# Designing a minibinder against a DUF3081 domain-containing protein from Ferrimonas

Target sequence: MSERIDVAPALHAVQLVIENGEVCPQGYKFEGFVADSDNDGYNVSLSHGAVELSIGFHNAYTLKSPNDAATERFLDCINQLLAGKKQGWVSH

Starting binder sequence: GPPPRRLIARFIEDKKGHIWFLFLNLKTGIINVMLIEKDEVKEPPTKEDLIDVLRQFIKEVEKAL

The two are predicted to dock like this:
């Protein structure tokens, strides 16, 4: 799987988790996601369950996942998060 | 109530169509700046583009505080 993950949805999820989530020792928690940045400011991370996506410069990312099925569920969870919050906060 | 927010994050599109993700840690004062690569934008951003994006981000931070 060298095919690209589109980091933009994941970064949108990071923004949502930060805006709506609780501060905890692991970062910000919202809807099963954890978002954080490292202290040096180089990367931002998004995790859900056993999957962690770290995003850095030039859209470089590192995906830590036990298997493809877990990765697929992670991506689905991101899409579900984004879809649910769009309905709740879109202003006309 | 809930604890105050420590992080502010925003997407900003510059005049050339580059998409930037900016992330401020209010505890440390560090701003992380990420350029989101888009296949269709060929011209690299300049230092002036970055400065403009930072100015827009600071306005977003002011609104959020």
């Amino acid at each position: 799987m060298s095919e690209r993950i589109d980091v933009a949805p994941a970064l949108h999820a990071v923004q949502l988790v930060i805006e709506n989530g609780e501060v905890c020792p692991q970062g910000y928690k919202f809807e099963g996601f954890v978002a954080d940045s490292d202290n040096d400011g180089y990367n931002v991370s998004l995790s859900h369950g056993a999957v962690e996506l770290s995003i850095g410069f030039h859209n470089a990312y590192t995906l830590k996942s036990p298997n493809d099925a877990a990765t697929e569920r992670f991506l689905d969870c991101i899409n579900q998060l984004l879809a649910g919050k769009k309905q709740g906060w879109v202003s006309h | 109530g809930p604890p105050p927010r420590r992080l502010i994050a925003r997407f900003i599109e510059d005049k050339k169509g580059h998409i930037w993700f900016l992330f401020l840690n209010l505890k440390t004062g560090i701003i992380n700046v990420m350029l989101i690569e888009k296949d269709e934008v060929k011209e690299p951003p300049t230092k002036e583009d970055l400065i403009d994006v930072l100015r827009q981000f600071i306005k977003e931070v002011e609104k959020a505080l």

All structures and binding outcomes here are predictions drawn from computed models of the interface, not measurements.

## P3L

Problem: What does P3L, in the binder's N-terminal loop, do to the starting design?

Solution: Predicted affinity increases. Proline only grazes target V23, whereas leucine lies against V23, C24 and P25, and binder R6 gains a hydrogen bond to the target's C24 backbone. The longer nonpolar side chain probably covers this greasy loop more fully. This mutant becomes the incumbent.

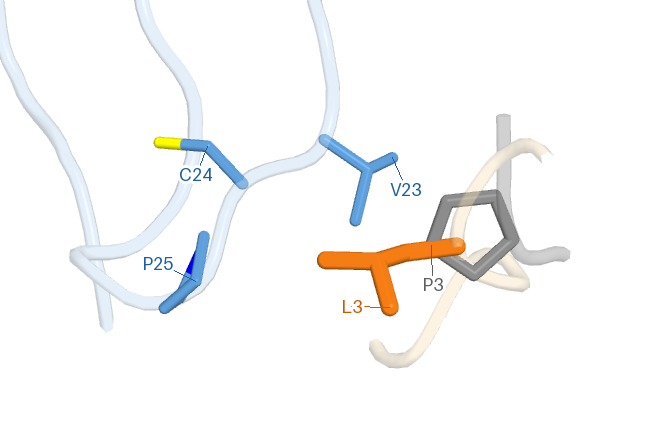
P3L beside target V23, C24 and P25, with the old side chain gray, the new one orange and target residues blue. Throughout, dashed lines are the polar contacts of just the one model drawn; a bond that most other predictions lack is treated as absent in the text.

## L3D

Problem: How does L3D, at the same loop position, compare with the incumbent?

Solution: The mutant is predicted to bind worse. Aspartate still meets target V23 but gives up C24 and P25. A short, charged side chain seems poorly suited to this nonpolar patch, and L3 stays.

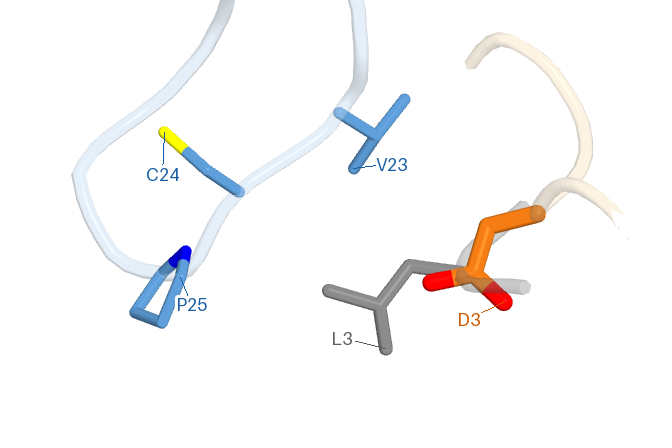
L3D with target V23, C24 and P25.

## R5F

Problem: What follows from R5F, further along the binder's loop?

Solution: The substitution is predicted to be harmful. Arginine hydrogen-bonds to the backbone of target I18, while phenylalanine rests against target Y28 instead. Binder L3 also loses its hold on target V23, C24 and P25. New contacts from binder N32 and M34 apparently cannot compensate, so R5 is kept.

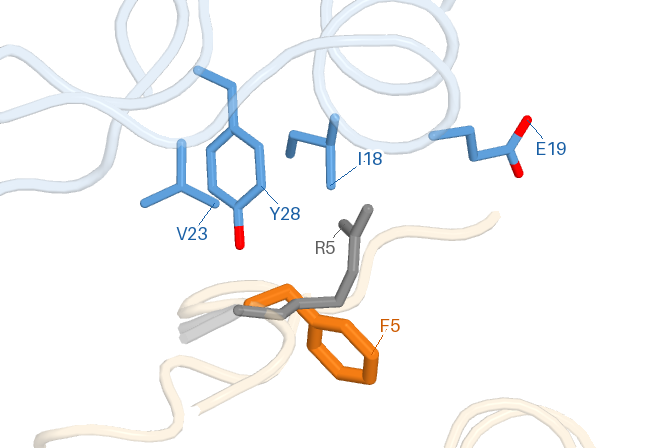
R5F with target I18, E19, V23 and Y28.

## F21Y

Problem: How does F21Y, in the binder's second strand, affect binding?

Solution: Predicted affinity decreases. Phenylalanine nestles among target L11, V14 and V44, of which tyrosine retains only L11. The added hydroxyl may sit badly in these hydrophobic surroundings. Neighboring binder residues also lose packing, although N25 and N32 gain hydrogen bonds. The incumbent stands.

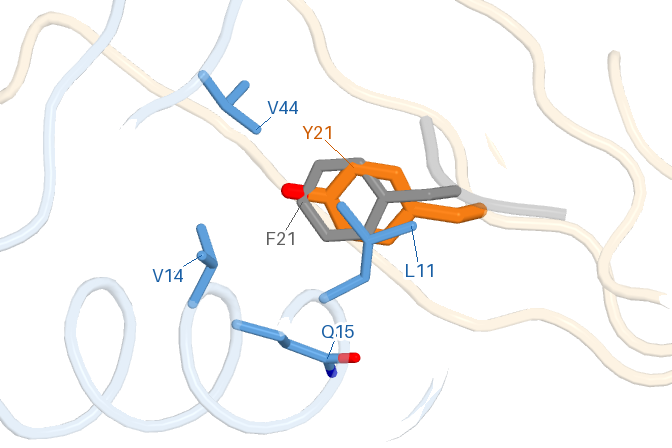
F21Y with target L11, V14, Q15 and V44.

## A9H

Problem: What is the effect of A9H, in the binder's first strand?

Solution: This mutant is predicted to bind worse. Alanine lightly brushes target Q15 and I18, and histidine presses against Q15. Despite some gains elsewhere, binder R5 loses its bond to target I18, and binder L7 its packing against target Y28. The ring may nudge the strand out of place, and A9 remains.

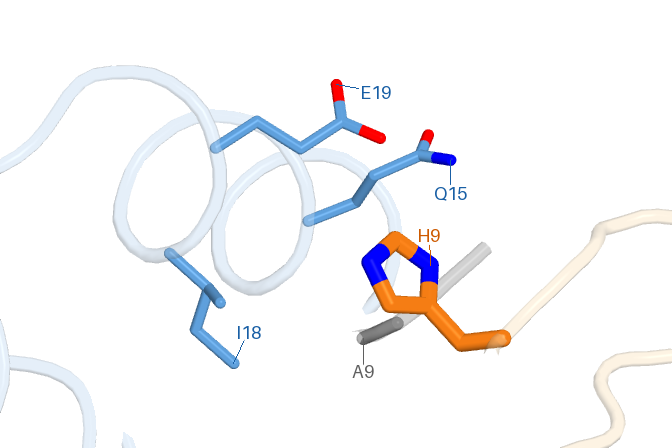
A9H with target Q15, I18 and E19.

## R5W

Problem: How does the binder fare with the loop substitution R5W?

Solution: R5W is predicted to be harmful. The hydrogen bond to the target's I18 backbone disappears, and tryptophan only skims target V23 and Y28. As with phenylalanine, binder L3 comes away from its patch, suggesting that arginine helps hold the whole loop in position. The incumbent is unchanged.

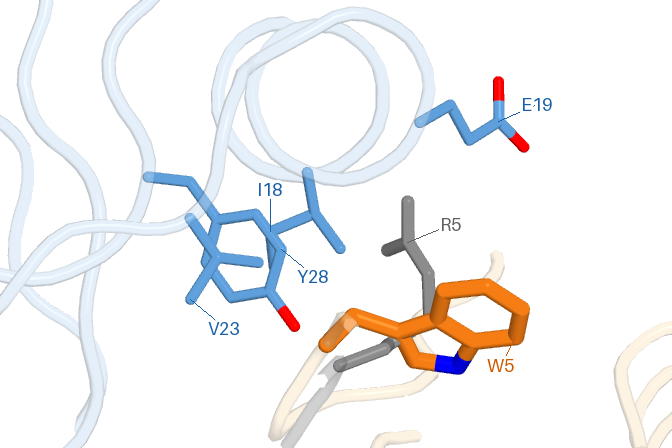
R5W with target I18, E19, V23 and Y28.

## I36A

Problem: What happens with I36A, in the binder's third strand?

Solution: Predicted affinity decreases. Isoleucine leans on A8 and L11 of the target's helix, which alanine scarcely reaches. Binder F11 and F21 also shed contacts with that helix, so the branched side chain probably supports a shared hydrophobic cluster. I36 is retained.

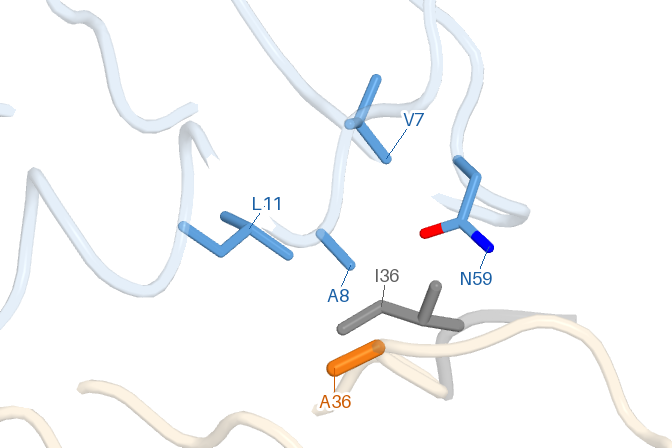
I36A with target V7, A8, L11 and N59.

## L7Q

Problem: Where does L7Q, in the first strand, leave the binder?

Solution: It is predicted to bind much worse. Leucine fits among target I18, Y28, D36 and S37, and its backbone hydrogen-bonds to Y28. With glutamine, no reliable bound arrangement emerges, so there are no new contacts to compare. A polar amide plausibly undermines a hydrophobic anchor, and L7 stays.

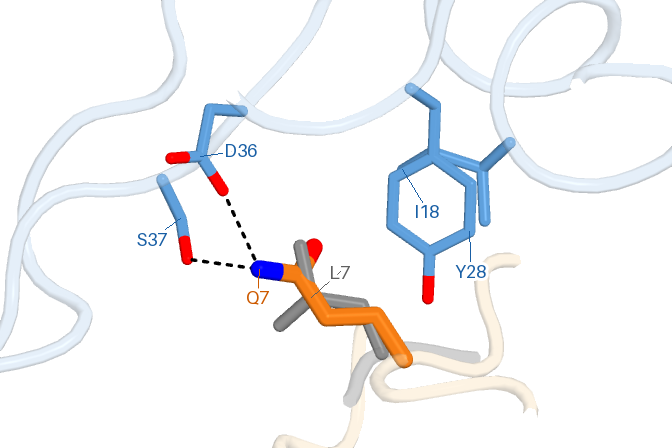
L7Q with target I18, Y28, D36 and S37.

## R6Q

Problem: What does R6Q, just before the first strand, do to binding?

Solution: The substitution is predicted to be harmful. Glutamine preserves the main-chain hydrogen bond to target Y28, but loses arginine's salt bridge with target D36 and its bond to the C24 backbone. Binder F21 loses packing too. Arginine's charge and reach both appear useful, and it is kept.

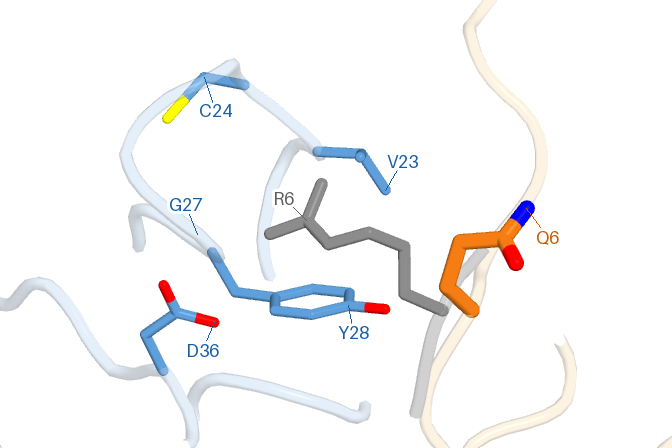
R6Q with target V23, C24, G27, Y28 and D36.

## P4R

Problem: How does P4R, in the N-terminal loop, compare with the incumbent?

Solution: The mutant is predicted to bind worse. Proline and arginine alike make only glancing contact with target V23, so the contacts do not explain the result. Proline may help by stiffening the loop. The incumbent stands.

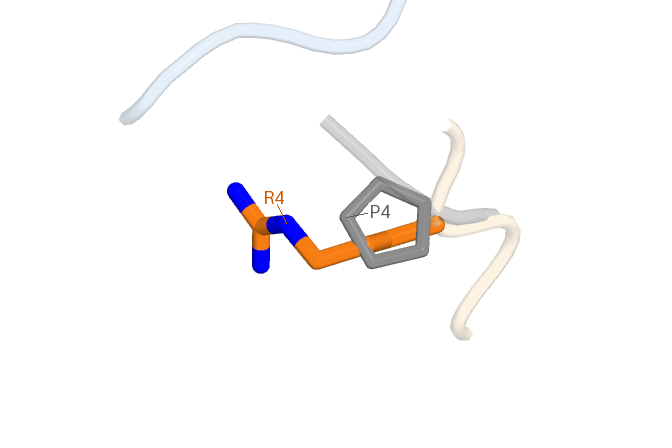
P4R, with no target residue near enough to be drawn.

## F11R

Problem: What comes of F11R, in the binder's first strand?

Solution: Predicted affinity increases greatly. Phenylalanine contacts target A8, L11 and H12, with a backbone hydrogen bond to Q15, whereas arginine lies along H12 and Q15. Binder A9 now settles against target Q15 and I18. Binder F21 trades target V14 and V44 for H12, and binder R6 loses its bond to target C24.

A long, flexible, polar side chain may suit this polar part of the helix and let the strand seat more closely. The mutant, carrying P3L+F11R, becomes the incumbent.

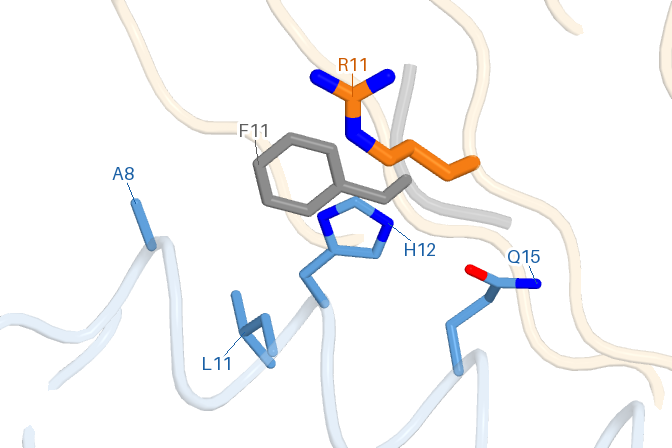
F11R with target A8, L11, H12 and Q15.

## F23V

Problem: How does F23V, in the second strand, affect the incumbent?

Solution: It is predicted to bind much worse. Phenylalanine spans target V14, Q15, I18, S37 and V44, while valine merely brushes S37. Binder F21 picks up target V14 and V44 but lets go of H12. Valine is probably too small to fill the pocket, so F23 stays.

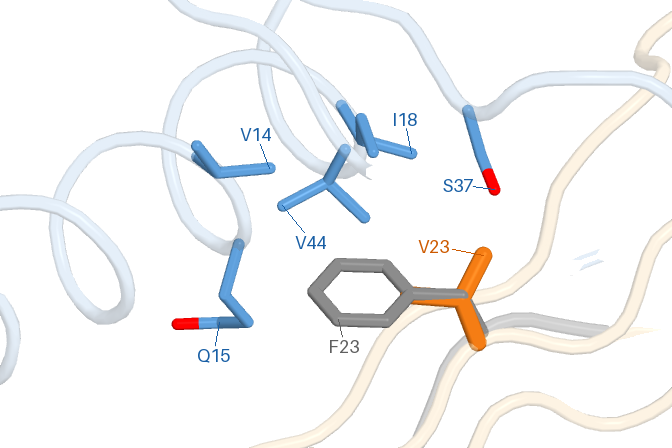
F23V with target V14, Q15, I18, S37 and V44.

## I30F

Problem: What is the effect of I30F, in the third strand?

Solution: The substitution is predicted to be harmless, with affinity about the same. Both side chains rest against D40 in a target loop, suggesting room for a ring but no reward for it. Binder F23 loses contact with target S37, and binder N25 its bond to target N39, at little apparent cost. I30 remains.

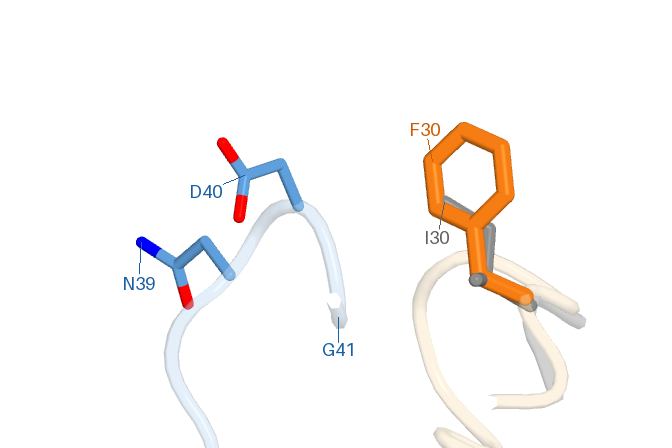
I30F with target N39, D40 and G41.

## F23E

Problem: What follows from F23E, in the second strand?

Solution: Predicted affinity decreases sharply. Glutamate hydrogen-bonds to target S37 but forfeits the ring's packing against V14, Q15, I18 and V44. Binder N25 and M34 lose contacts as well. Taken with the valine mutant, this suggests that the pocket needs both bulk and hydrophobicity. F23 is kept.

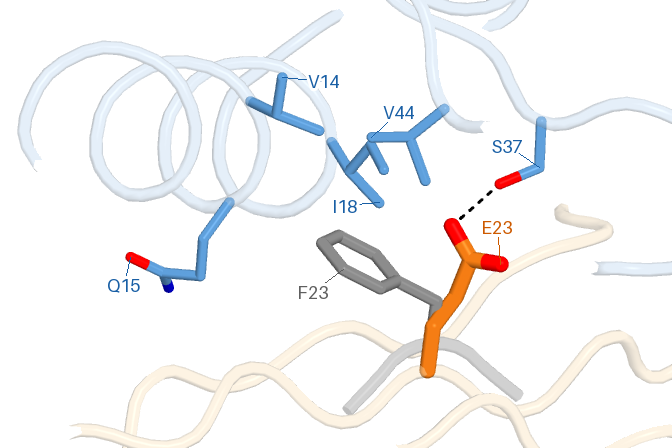
F23E with target V14, Q15, I18, S37 and V44.

## R11H

Problem: How does R11H, in the first strand, compare with the incumbent?

Solution: The mutant is predicted to bind worse. Histidine still touches target H12, and forms a hydrogen bond to Q15 in place of arginine's packing. Farther off, binder L3 loses target P25, and binder R5 loses target G21 and Y28. Since arginine outdoes both rings tried here, its flexibility or charge may matter more than polarity alone. R11 stays.

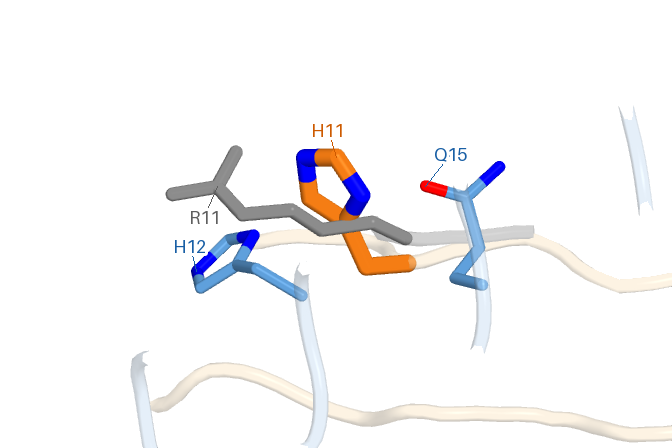
R11H with target H12 and Q15.

## I30V

Problem: What happens with I30V, in the third strand?

Solution: Predicted affinity is essentially unchanged. Isoleucine's packing against target D40 gives way to faint contact with N39, D40 and G41. With larger and smaller side chains both tolerated, this position seems to contribute little. The incumbent stands.

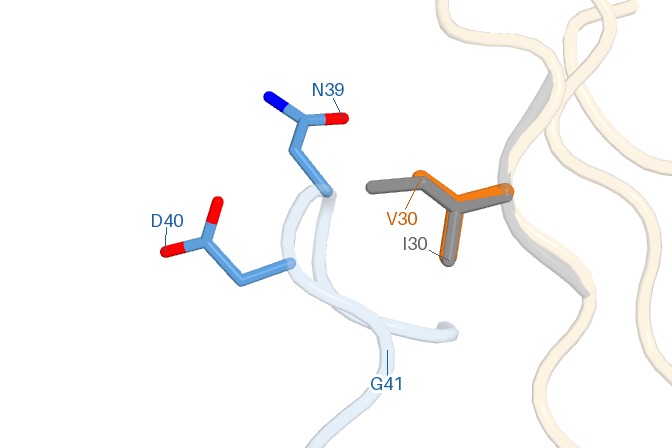
I30V with target N39, D40 and G41.

## L35V

Problem: What does L35V, also in the third strand, do to binding?

Solution: It is predicted to be harmless, though no improvement. Leucine and valine both hydrogen-bond to target N59 through their main chain, which likely explains why the side chain matters little. Binder M34 loses contact with target I55 without evident penalty. L35 is retained.

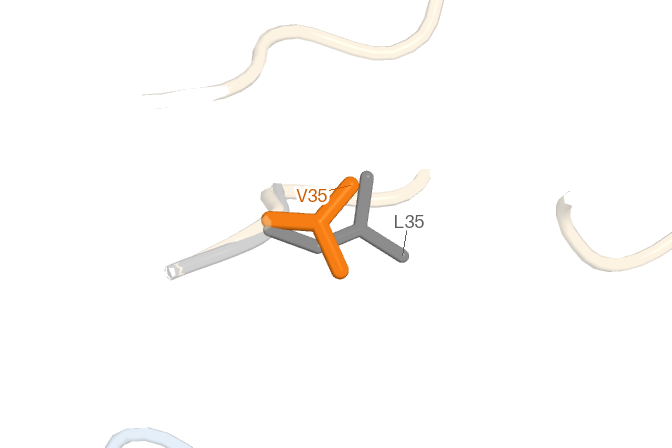
L35V, with no target residue near enough to be drawn.

## The final design

The best design overall carries P3L+F11R. It is predicted to bind much better than the starting design, and its interface is modeled with confidence.

Final binder sequence: GPLPRRLIARRIEDKKGHIWFLFLNLKTGIINVMLIEKDEVKEPPTKEDLIDVLRQFIKEVEKAL

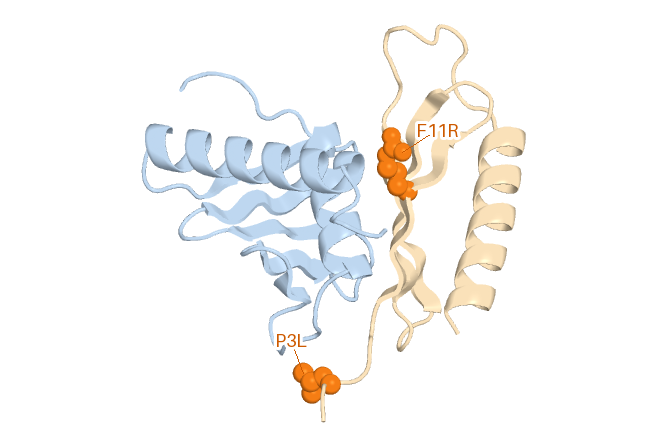
The whole final complex, with the target pale blue, the binder pale orange and the side chains that differ from the start as orange spheres.

## What this target wants from a binder

Above all, the predictions favor hydrophobic anchors: binder L7 against target I18 and Y28, and binder F23 in the pocket lined by target V14, I18 and V44. Binder F21 and I36 add nonpolar cover over target L11, and binder L3 does the same for the target's V23–P25 loop.

Around that core, the models favor arginine at binder position 11 along target H12 and Q15, at position 5 for hydrogen bonds to the target backbone, and at position 6 for a salt bridge with target D36. They also prefer a small residue at binder position 9 and proline at 4. Binder positions 30 and 35 tolerate the nonpolar alternatives tried. Binder R10, N25, N32 and M34 also contact the target, but their importance is untested.

The predictions argue against adding polarity or charge at binder positions 3, 7, 21 and 23, shrinking 23 or 36, placing rings at 5, 9 or 11, and removing the charge at 6. A new local contact is often not enough, since several mutants gain one while loosening the interface elsewhere and are predicted to bind worse.